Tuning a minibinder against a DUF2267 protein

The target is a DUF2267 domain-containing protein from Ralstonia pickettii, or possibly one domain of it. The binding site spans helical surfaces and nearby loops.

Target sequence: MPVPFEYQNPTLQFERFLVAARDYSGLATTNMAWNMVVGVLHAFRARLSVADGIRFAQALPPMVRALFVEDWDPALPQREFGDAQGWLADVRSVRHQHNFSPDNAVAAVAHALRDQVPPGTWDRAMQMLPEAARHYWALD

Starting binder, 91 residues: MTVQERILALVDRLMENLPSLRSMVRGDLEHLWKFVEKHPDLSAEELRDILDNLFDFYFIEHPAAPLFSEEDLAELKRLFEAYVEAVEAAQ

The two are predicted to dock like this:
């Protein structure tokens, strides 16, 4: 069929992403991983300009890109990156009573993204962003 | 039938016409069964919290939630509690 490859099985790709995020984080279920993923993506999004958010989104698989932009109010002021404790607090604020995101939440999502995004694509996206943005996703 | 088998049977019935959603719920439940076996230090309260989150996500907050009767949802909650009790008794 004539659709581009990355749009042929977007639901299957997304399910694999959620399973990977679940497994990297040690969470019990994919629905717990969903809340973690939303938190990690939106905490990052809140710390980017709209322009940089759009640049980052282009590296994402289609369903992850949709989740990244969901409920985005671009009029909200951009937040400072701050430190990992602040990031994790924001991650855990998503569905607060049902958020089980562990301390490694950001790293788990970073690993799951790198499973899906070609290394060259990921590296180019990171180079287009501020250093603090690259640090957010850094592993090690 | 085990409590786990009764839970999956009820999910299959509730989601007879929602095969993609059914597959996701079954996958989470089947993984949870294995997760519990691998984590003997998981408390009953922690397991309840996990099941409450799963229930709210798939059966309360999901757009398909209006399709499920209060009676069926109450039975699912009873089975979840029975599972928690079975896990606790085995510890």
């Amino acid at each position: 069929m004539p659709v581009p490859f990355e749009y042929q099985n977007p639901t299957l790709q997304f399910e694999r992403f959620l399973v990977a995020a679940r497994d990297y984080s040690g969470l019990a279920t994919t629905n717990m991983a969903w809340n973690m993923v939303v938190g990690v993506l939106h905490a990052f999004r809140a710390r980017l300009s709209v322009a940089d958010g759009i640049r980052f989104a282009q590296a994402l698989p289609p369903m992850v890109r949709a989740l990244f932009v969901e409920d985005w109010d671009p009029a909200l002021p951009q937040r400072e990156f701050g430190d990992a404790q602040g990031w994790l607090a924001d991650v855990r604020s998503v569905r607060h009573q049902h958020n089980f995101s562990p301390d490694n939440a950001v790293a788990a999502v970073a690993h799951a993204l790198r499973d899906q995004v070609p290394p060259g694509t990921w590296d180019r996206a990171m180079q287009m962003l501020p250093e603090a943005a690259r640090h957010y996703w850094a592993l090690d | 039938m085990t409590v786990q088998e009764r839970i999956l049977a009820l999910v299959d019935r509730l989601m007879e016409n929602l095969p993609s959603l059914r597959s996701m719920v079954r996958g989470d439940l089947e993984h949870l069964w294995k997760f519990v076996e691998k984590h003997p230090d998981l408390s009953a309260e922690e397991l309840r919290d996990i099941l409450d989150n799963l229930f709210d996500f798939y059966f309360i907050e999901h757009p398909a939630a209006p399709l499920f009767s209060e009676e069926d949802l109450a039975e699912l909650k009873r089975l979840f509690e029975a599972y928690v009790e079975a896990v606790e008794a085995a510890q």

The site includes the target's loop from G26 to T29, helical residues such as R22, T30, N31, M32 and W34, and loop residues R95, H98 and F100. The binder faces it with its second and third helices, and all mutations are in the binder. Every structure and binding outcome here comes from computation, and none has been measured. Each variant is made from, and compared with, the best design so far.

1. What happens with I50->V and F57->Y? In helix 3, I50 rests against target A28 and M32, and F57 against target N31 and W34. The pair is predicted to impair binding severely, and no reliable complex emerges. Valine shortens one side chain and tyrosine adds a hydroxyl to the other, so either could spoil the fit.

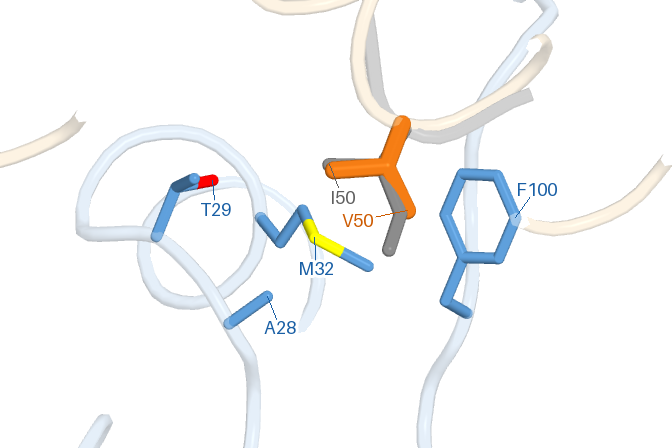
I50->V near target A28, T29, M32 and F100, with the old side chain gray, the new one orange and target residues blue. In every panel, a dashed line is a polar contact in that particular model; some don't hold up in repeat predictions, and the text doesn't count them.

2. How does F57->Y fare alongside F35->A, in helix 2, where F35 leans on target A28? Predicted binding again falls sharply, with no dependable pose. The tyrosine is common to both variants, but alanine removes an entire ring from the interface, so the cause stays open.

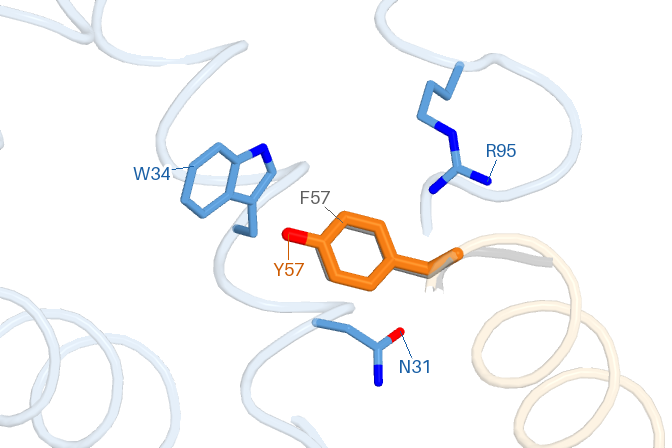
F57->Y, placed on the starting design's pose, beside target N31, W34 and R95.

3. What do D28->Y and E61->Y do? In helix 2, D28 sits against target T29 and T30 and hydrogen-bonds to the backbone and side chains of target T30 and N31. In helix 3, E61 forms a salt bridge with target R95. The variant is predicted to impair binding greatly, and its placement is uncertain. Both mutations trade a well-partnered carboxylate for a bulky ring, and either could be costly.

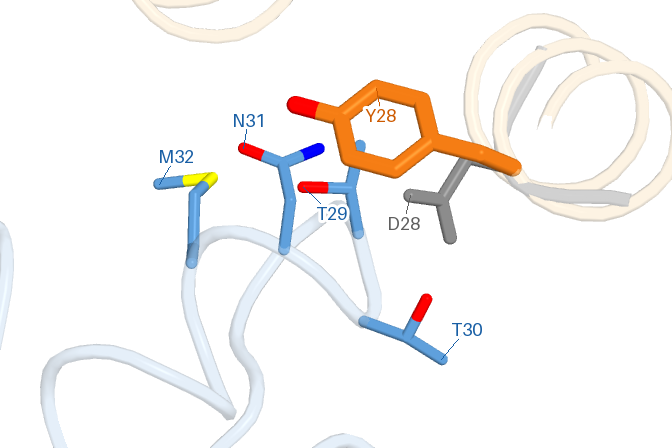
D28->Y, placed on the starting design's pose, beside target T29, T30, N31 and M32.

4. Suppose E61->Y comes with F35->W, changing the residues that meet target R95 and A28, respectively. What follows? Predicted binding is about unchanged, and the starting design stays. W35 covers target L27 and A28 and hydrogen-bonds to the target G26 backbone, while Y61 finds no stable partner. Binder N53 gains a backbone hydrogen bond with target N31, but D28 loses its bonds to that residue and D56 its bond to target H98. Gains and losses may cancel.

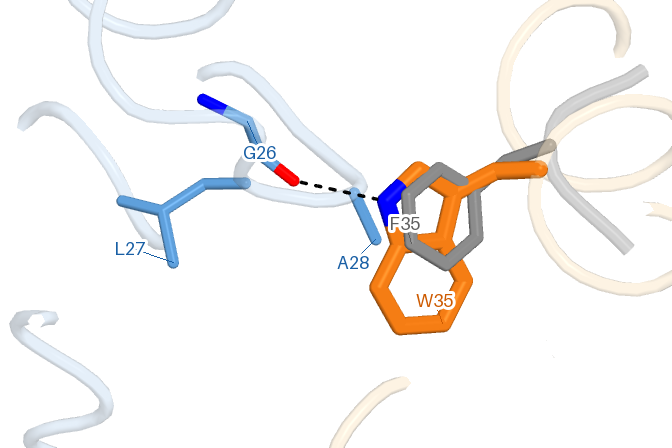
F35->W beside target G26, L27 and A28.

5. What is the effect of L32->D, at a helix 2 leucine that only grazes target A28 and T29? This single mutation is predicted to impair binding severely, leaving no credible pose. Such light contact hardly explains the loss. The leucine may support the binder's own packing, or a charge may be hard to bury here.

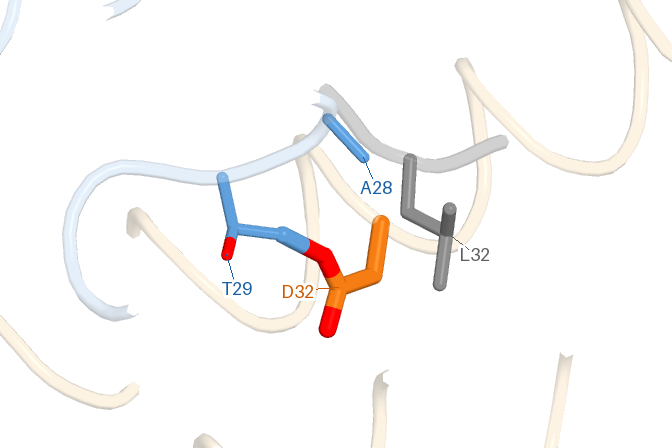
L32->D beside target A28 and T29.

6. What about L32->N with I50->V, where the old residues brush target A28 and T29 and rest on target A28 and M32, respectively? The predicted loss is large, and the binder cannot be placed reliably. Asparagine is uncharged but polar, and valine is smaller, so both may erode the nonpolar surface around target A28.

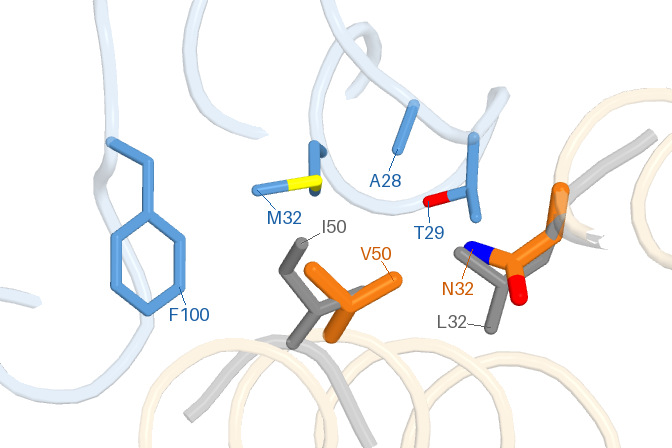
I50->V and L32->N near target A28, T29, M32 and F100.

7. How does the design respond to D28->H and L54->Y? D28 bonds to target T30 and N31, while L54, in helix 3, lightly touches target T29 and N31. Together they are predicted to impair binding greatly, with no trustworthy complex. Histidine probably cannot reproduce the carboxylate's hydrogen bonds, though the larger tyrosine could also interfere.

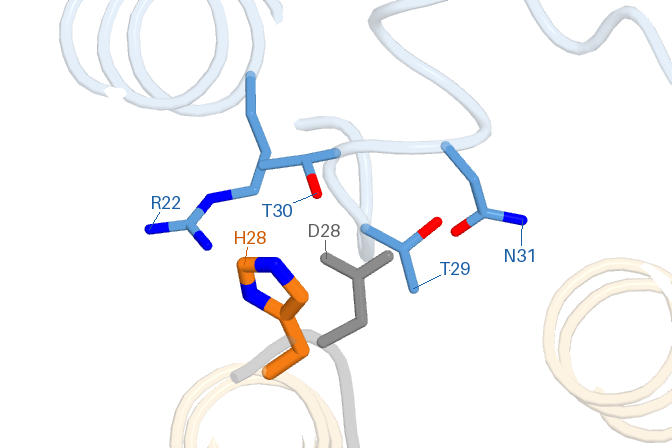
D28->H near target R22, T29, T30 and N31.

8. What comes of D28->E and D56->N? D28 engages target T30 and N31, and D56, in helix 3, touches and hydrogen-bonds to target H98. The pair is predicted to impair binding, though less drastically than the previous variant, and the pose is again uncertain. Glutamate keeps the charge but may overreach its partners, while asparagine gives up a charge beside the histidine.

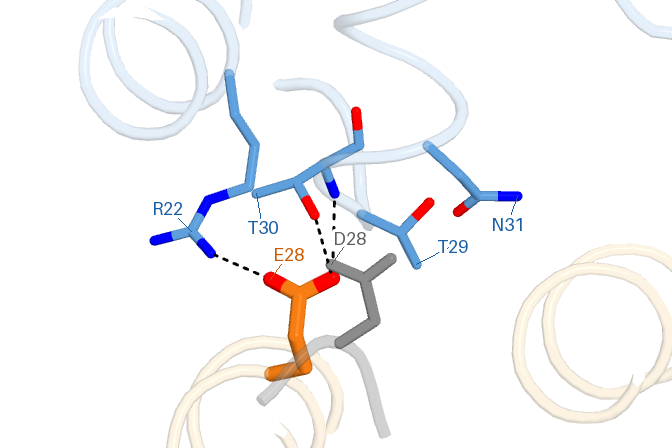
D28->E near target R22, T29, T30 and N31.

9. Where do L32->I and I50->T lead, given that L32 skims target A28 and T29 and I50 lies against target A28 and M32? Predicted binding drops steeply, and no convincing pose remains. Isoleucine is still nonpolar but branches nearer the backbone, and threonine puts a hydroxyl on a nonpolar patch. Their effects cannot be separated.

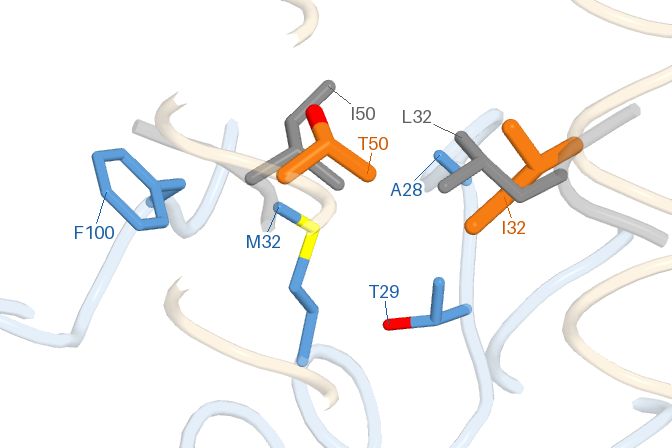
I50->T and L32->I near target A28, T29, M32 and F100.

10. What does F57->L do alone, replacing the ring that meets target N31 and W34? It is predicted to impair binding. L57 still touches target N31 but no longer reaches target W34, and D28 loses its hydrogen bond to the target N31 side chain. A broad aromatic face seems to suit the tryptophan better.

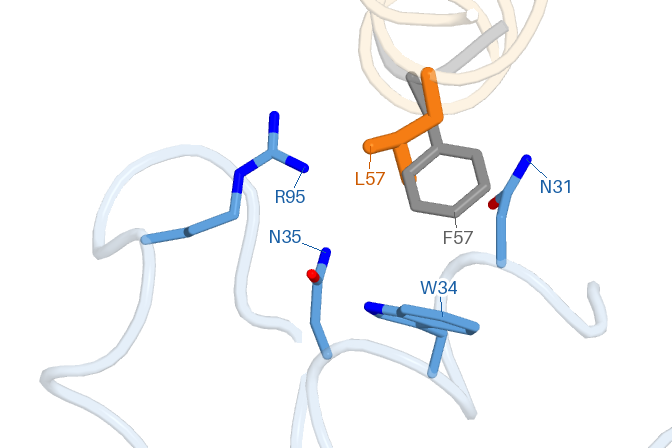
F57->L near target N31, W34, N35 and R95.

11. How does L54->F fare, at a position in faint contact with target T29 and N31? Predicted binding stays much the same, so the mutation is not kept. F54 settles against target T29, and binder Y58 gains a hydrogen bond to target T30. However, D28 and N53 lose hydrogen bonds to target N31, as D56 does to target H98. The ring appears to fit at its neighbors' expense.

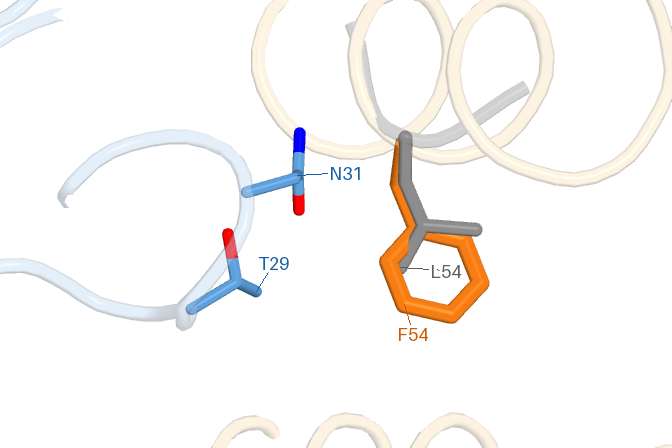
L54->F beside target T29 and N31.

12. What results from L32->E with D49->N? L32 lies at the edge of target A28 and T29, and D49, in helix 3, rests on target F100. The variant is predicted to impair binding severely and yields no reliable pose. The acid at position 32 is a likely culprit, given L32->D, but D49->N may contribute.

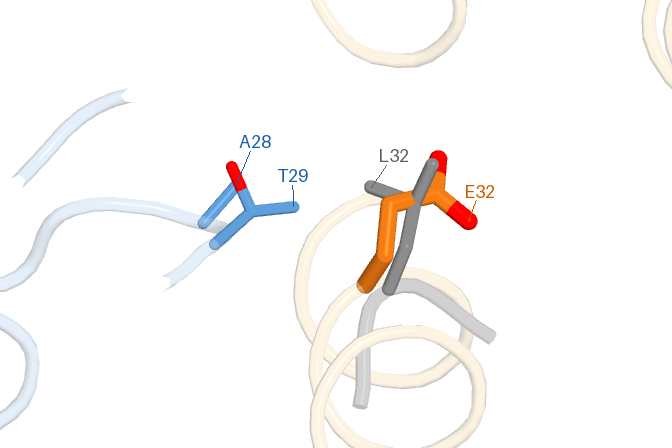
L32->E beside target A28 and T29.

13. What does F35->W do by itself, replacing the ring on target A28? It is predicted to improve binding, and this becomes the best design so far. W35 spreads across target L27 and A28 and hydrogen-bonds to the target G26 backbone, presumably through the indole NH that phenylalanine lacks. The comparison suggests that E61->Y offset this gain in variant 4.

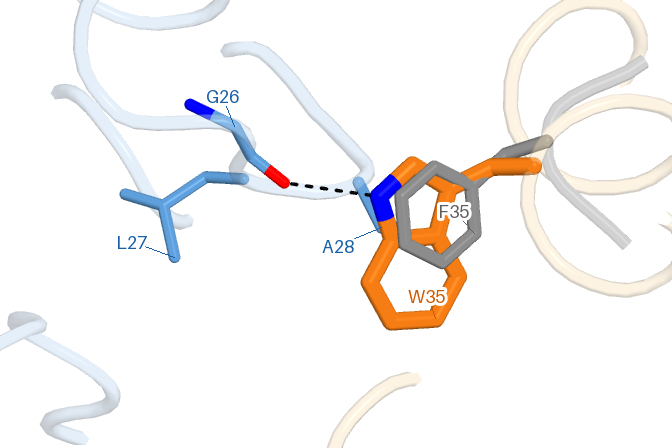
F35->W beside target G26, L27 and A28.

14. With W35 in place, what do M24->R and Q91->R bring? M24, in helix 2, just reaches target E15, and the terminal Q91 has no lasting target contact. The pair is predicted to improve binding, and both are carried forward. R24 forms a salt bridge with target E15, while R91 still has no steady partner. The charge pairing is the likelier explanation, although neither mutation is tested alone.

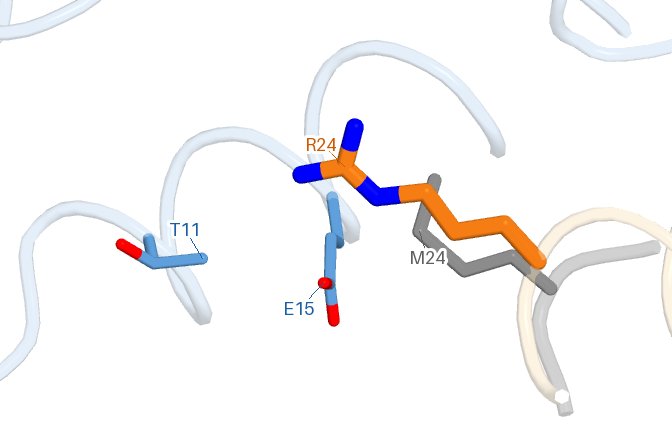
M24->R near target T11 and E15.

15. What is the effect of D28->Y on this background, where D28 touches target T29 and T30 and hydrogen-bonds to target T30 and the target N31 backbone? Predicted binding suffers greatly, and the pose becomes unreliable. This isolates position 28. With the histidine and glutamate variants, it suggests that the start of this target helix, where backbone NH groups are exposed, needs a short carboxylate.

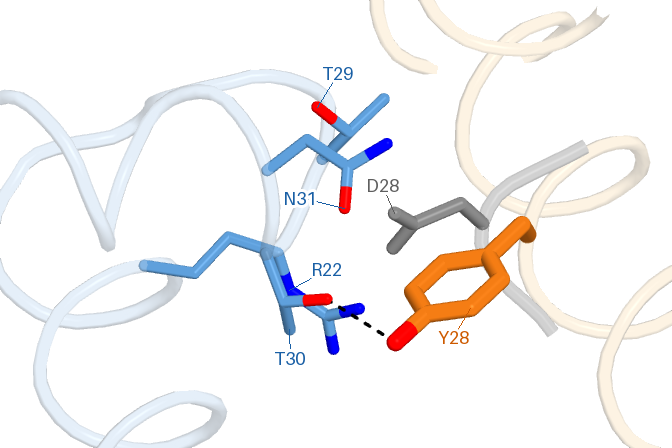
D28->Y near target R22, T29, T30 and N31.

16. How does W35->Y compare, given that W35 covers target L27 and A28 and bonds to the target G26 backbone? It is predicted to impair binding, so tryptophan stays. Y35 keeps the packing but loses the hydrogen bond, probably because its hydroxyl sits in a different place from the indole NH.

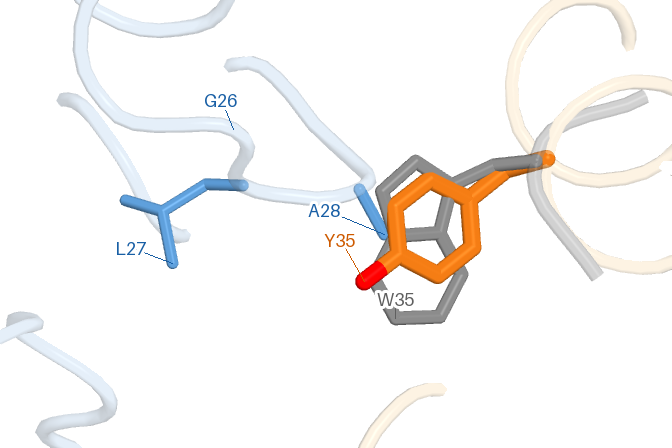
W35->Y beside target G26, L27 and A28.

17. What follows from E30->K and N53->D? Binder E30, in helix 2, has no stable target contact, and N53, in helix 3, now only rests against target H98 and F100. The pair is predicted to improve binding, and both are kept. D53 retains that packing, hydrogen-bonds to target N31 and forms a salt bridge with target R95, while K30 makes no lasting contact. The aspartate probably drives the gain, though the lysine could act indirectly.

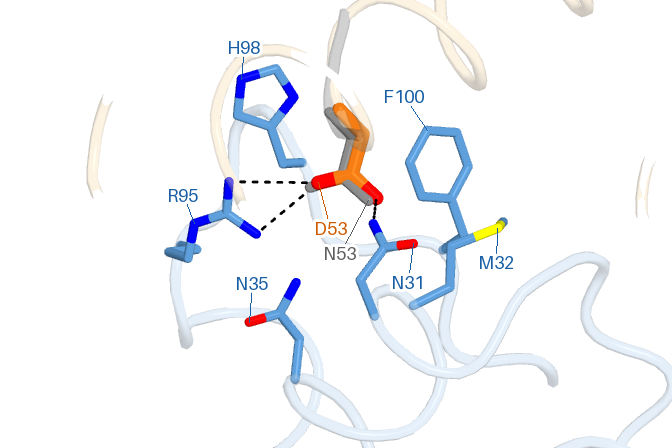
N53->D near target N31, M32, N35, R95, H98 and F100.

The best design overall carries M24->R, E30->K, F35->W, N53->D and Q91->R. It is predicted to bind far better than the starting design, with a confidently modelled interface.

Final binder: MTVQERILALVDRLMENLPSLRSRVRGDLKHLWKWVEKHPDLSAEELRDILDDLFDFYFIEHPAAPLFSEEDLAELKRLFEAYVEAVEAAR

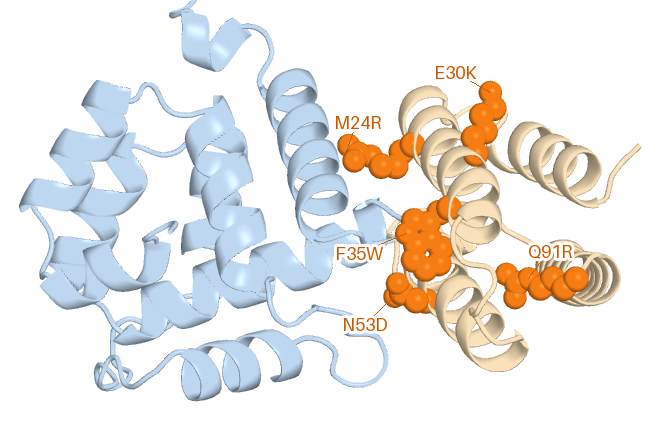
The whole final complex, with the target pale blue, the binder pale orange and side chains that differ from the start as orange spheres.

On the binder's second helix, the predictions favor aspartate at 28, against target T30 and N31, and tryptophan at 35, which combines packing with a hydrogen bond to the target loop. Leucine suits position 32 despite its slight contact. Arginine at 24 appears helpful near target E15, although the final model shows packing there rather than a salt bridge. H31, never varied, hydrogen-bonds to target R22 and the target A28 backbone.

On the third helix, they favor phenylalanine at 57 against target W34, and acidic residues at 53 and 61 facing target R95. Isoleucine at 50, which finally rests on target M32 and F100, is the cautious choice, though it is only ever changed alongside another residue. The same holds for D49 by target F100 and D56 by target H98.

The predictions argue against larger side chains at 28, acids at 32, leucine at 57, and trading away the hydrogen bond at 35 or the salt bridge at 61. Extra bulk at 54 brings no predicted gain.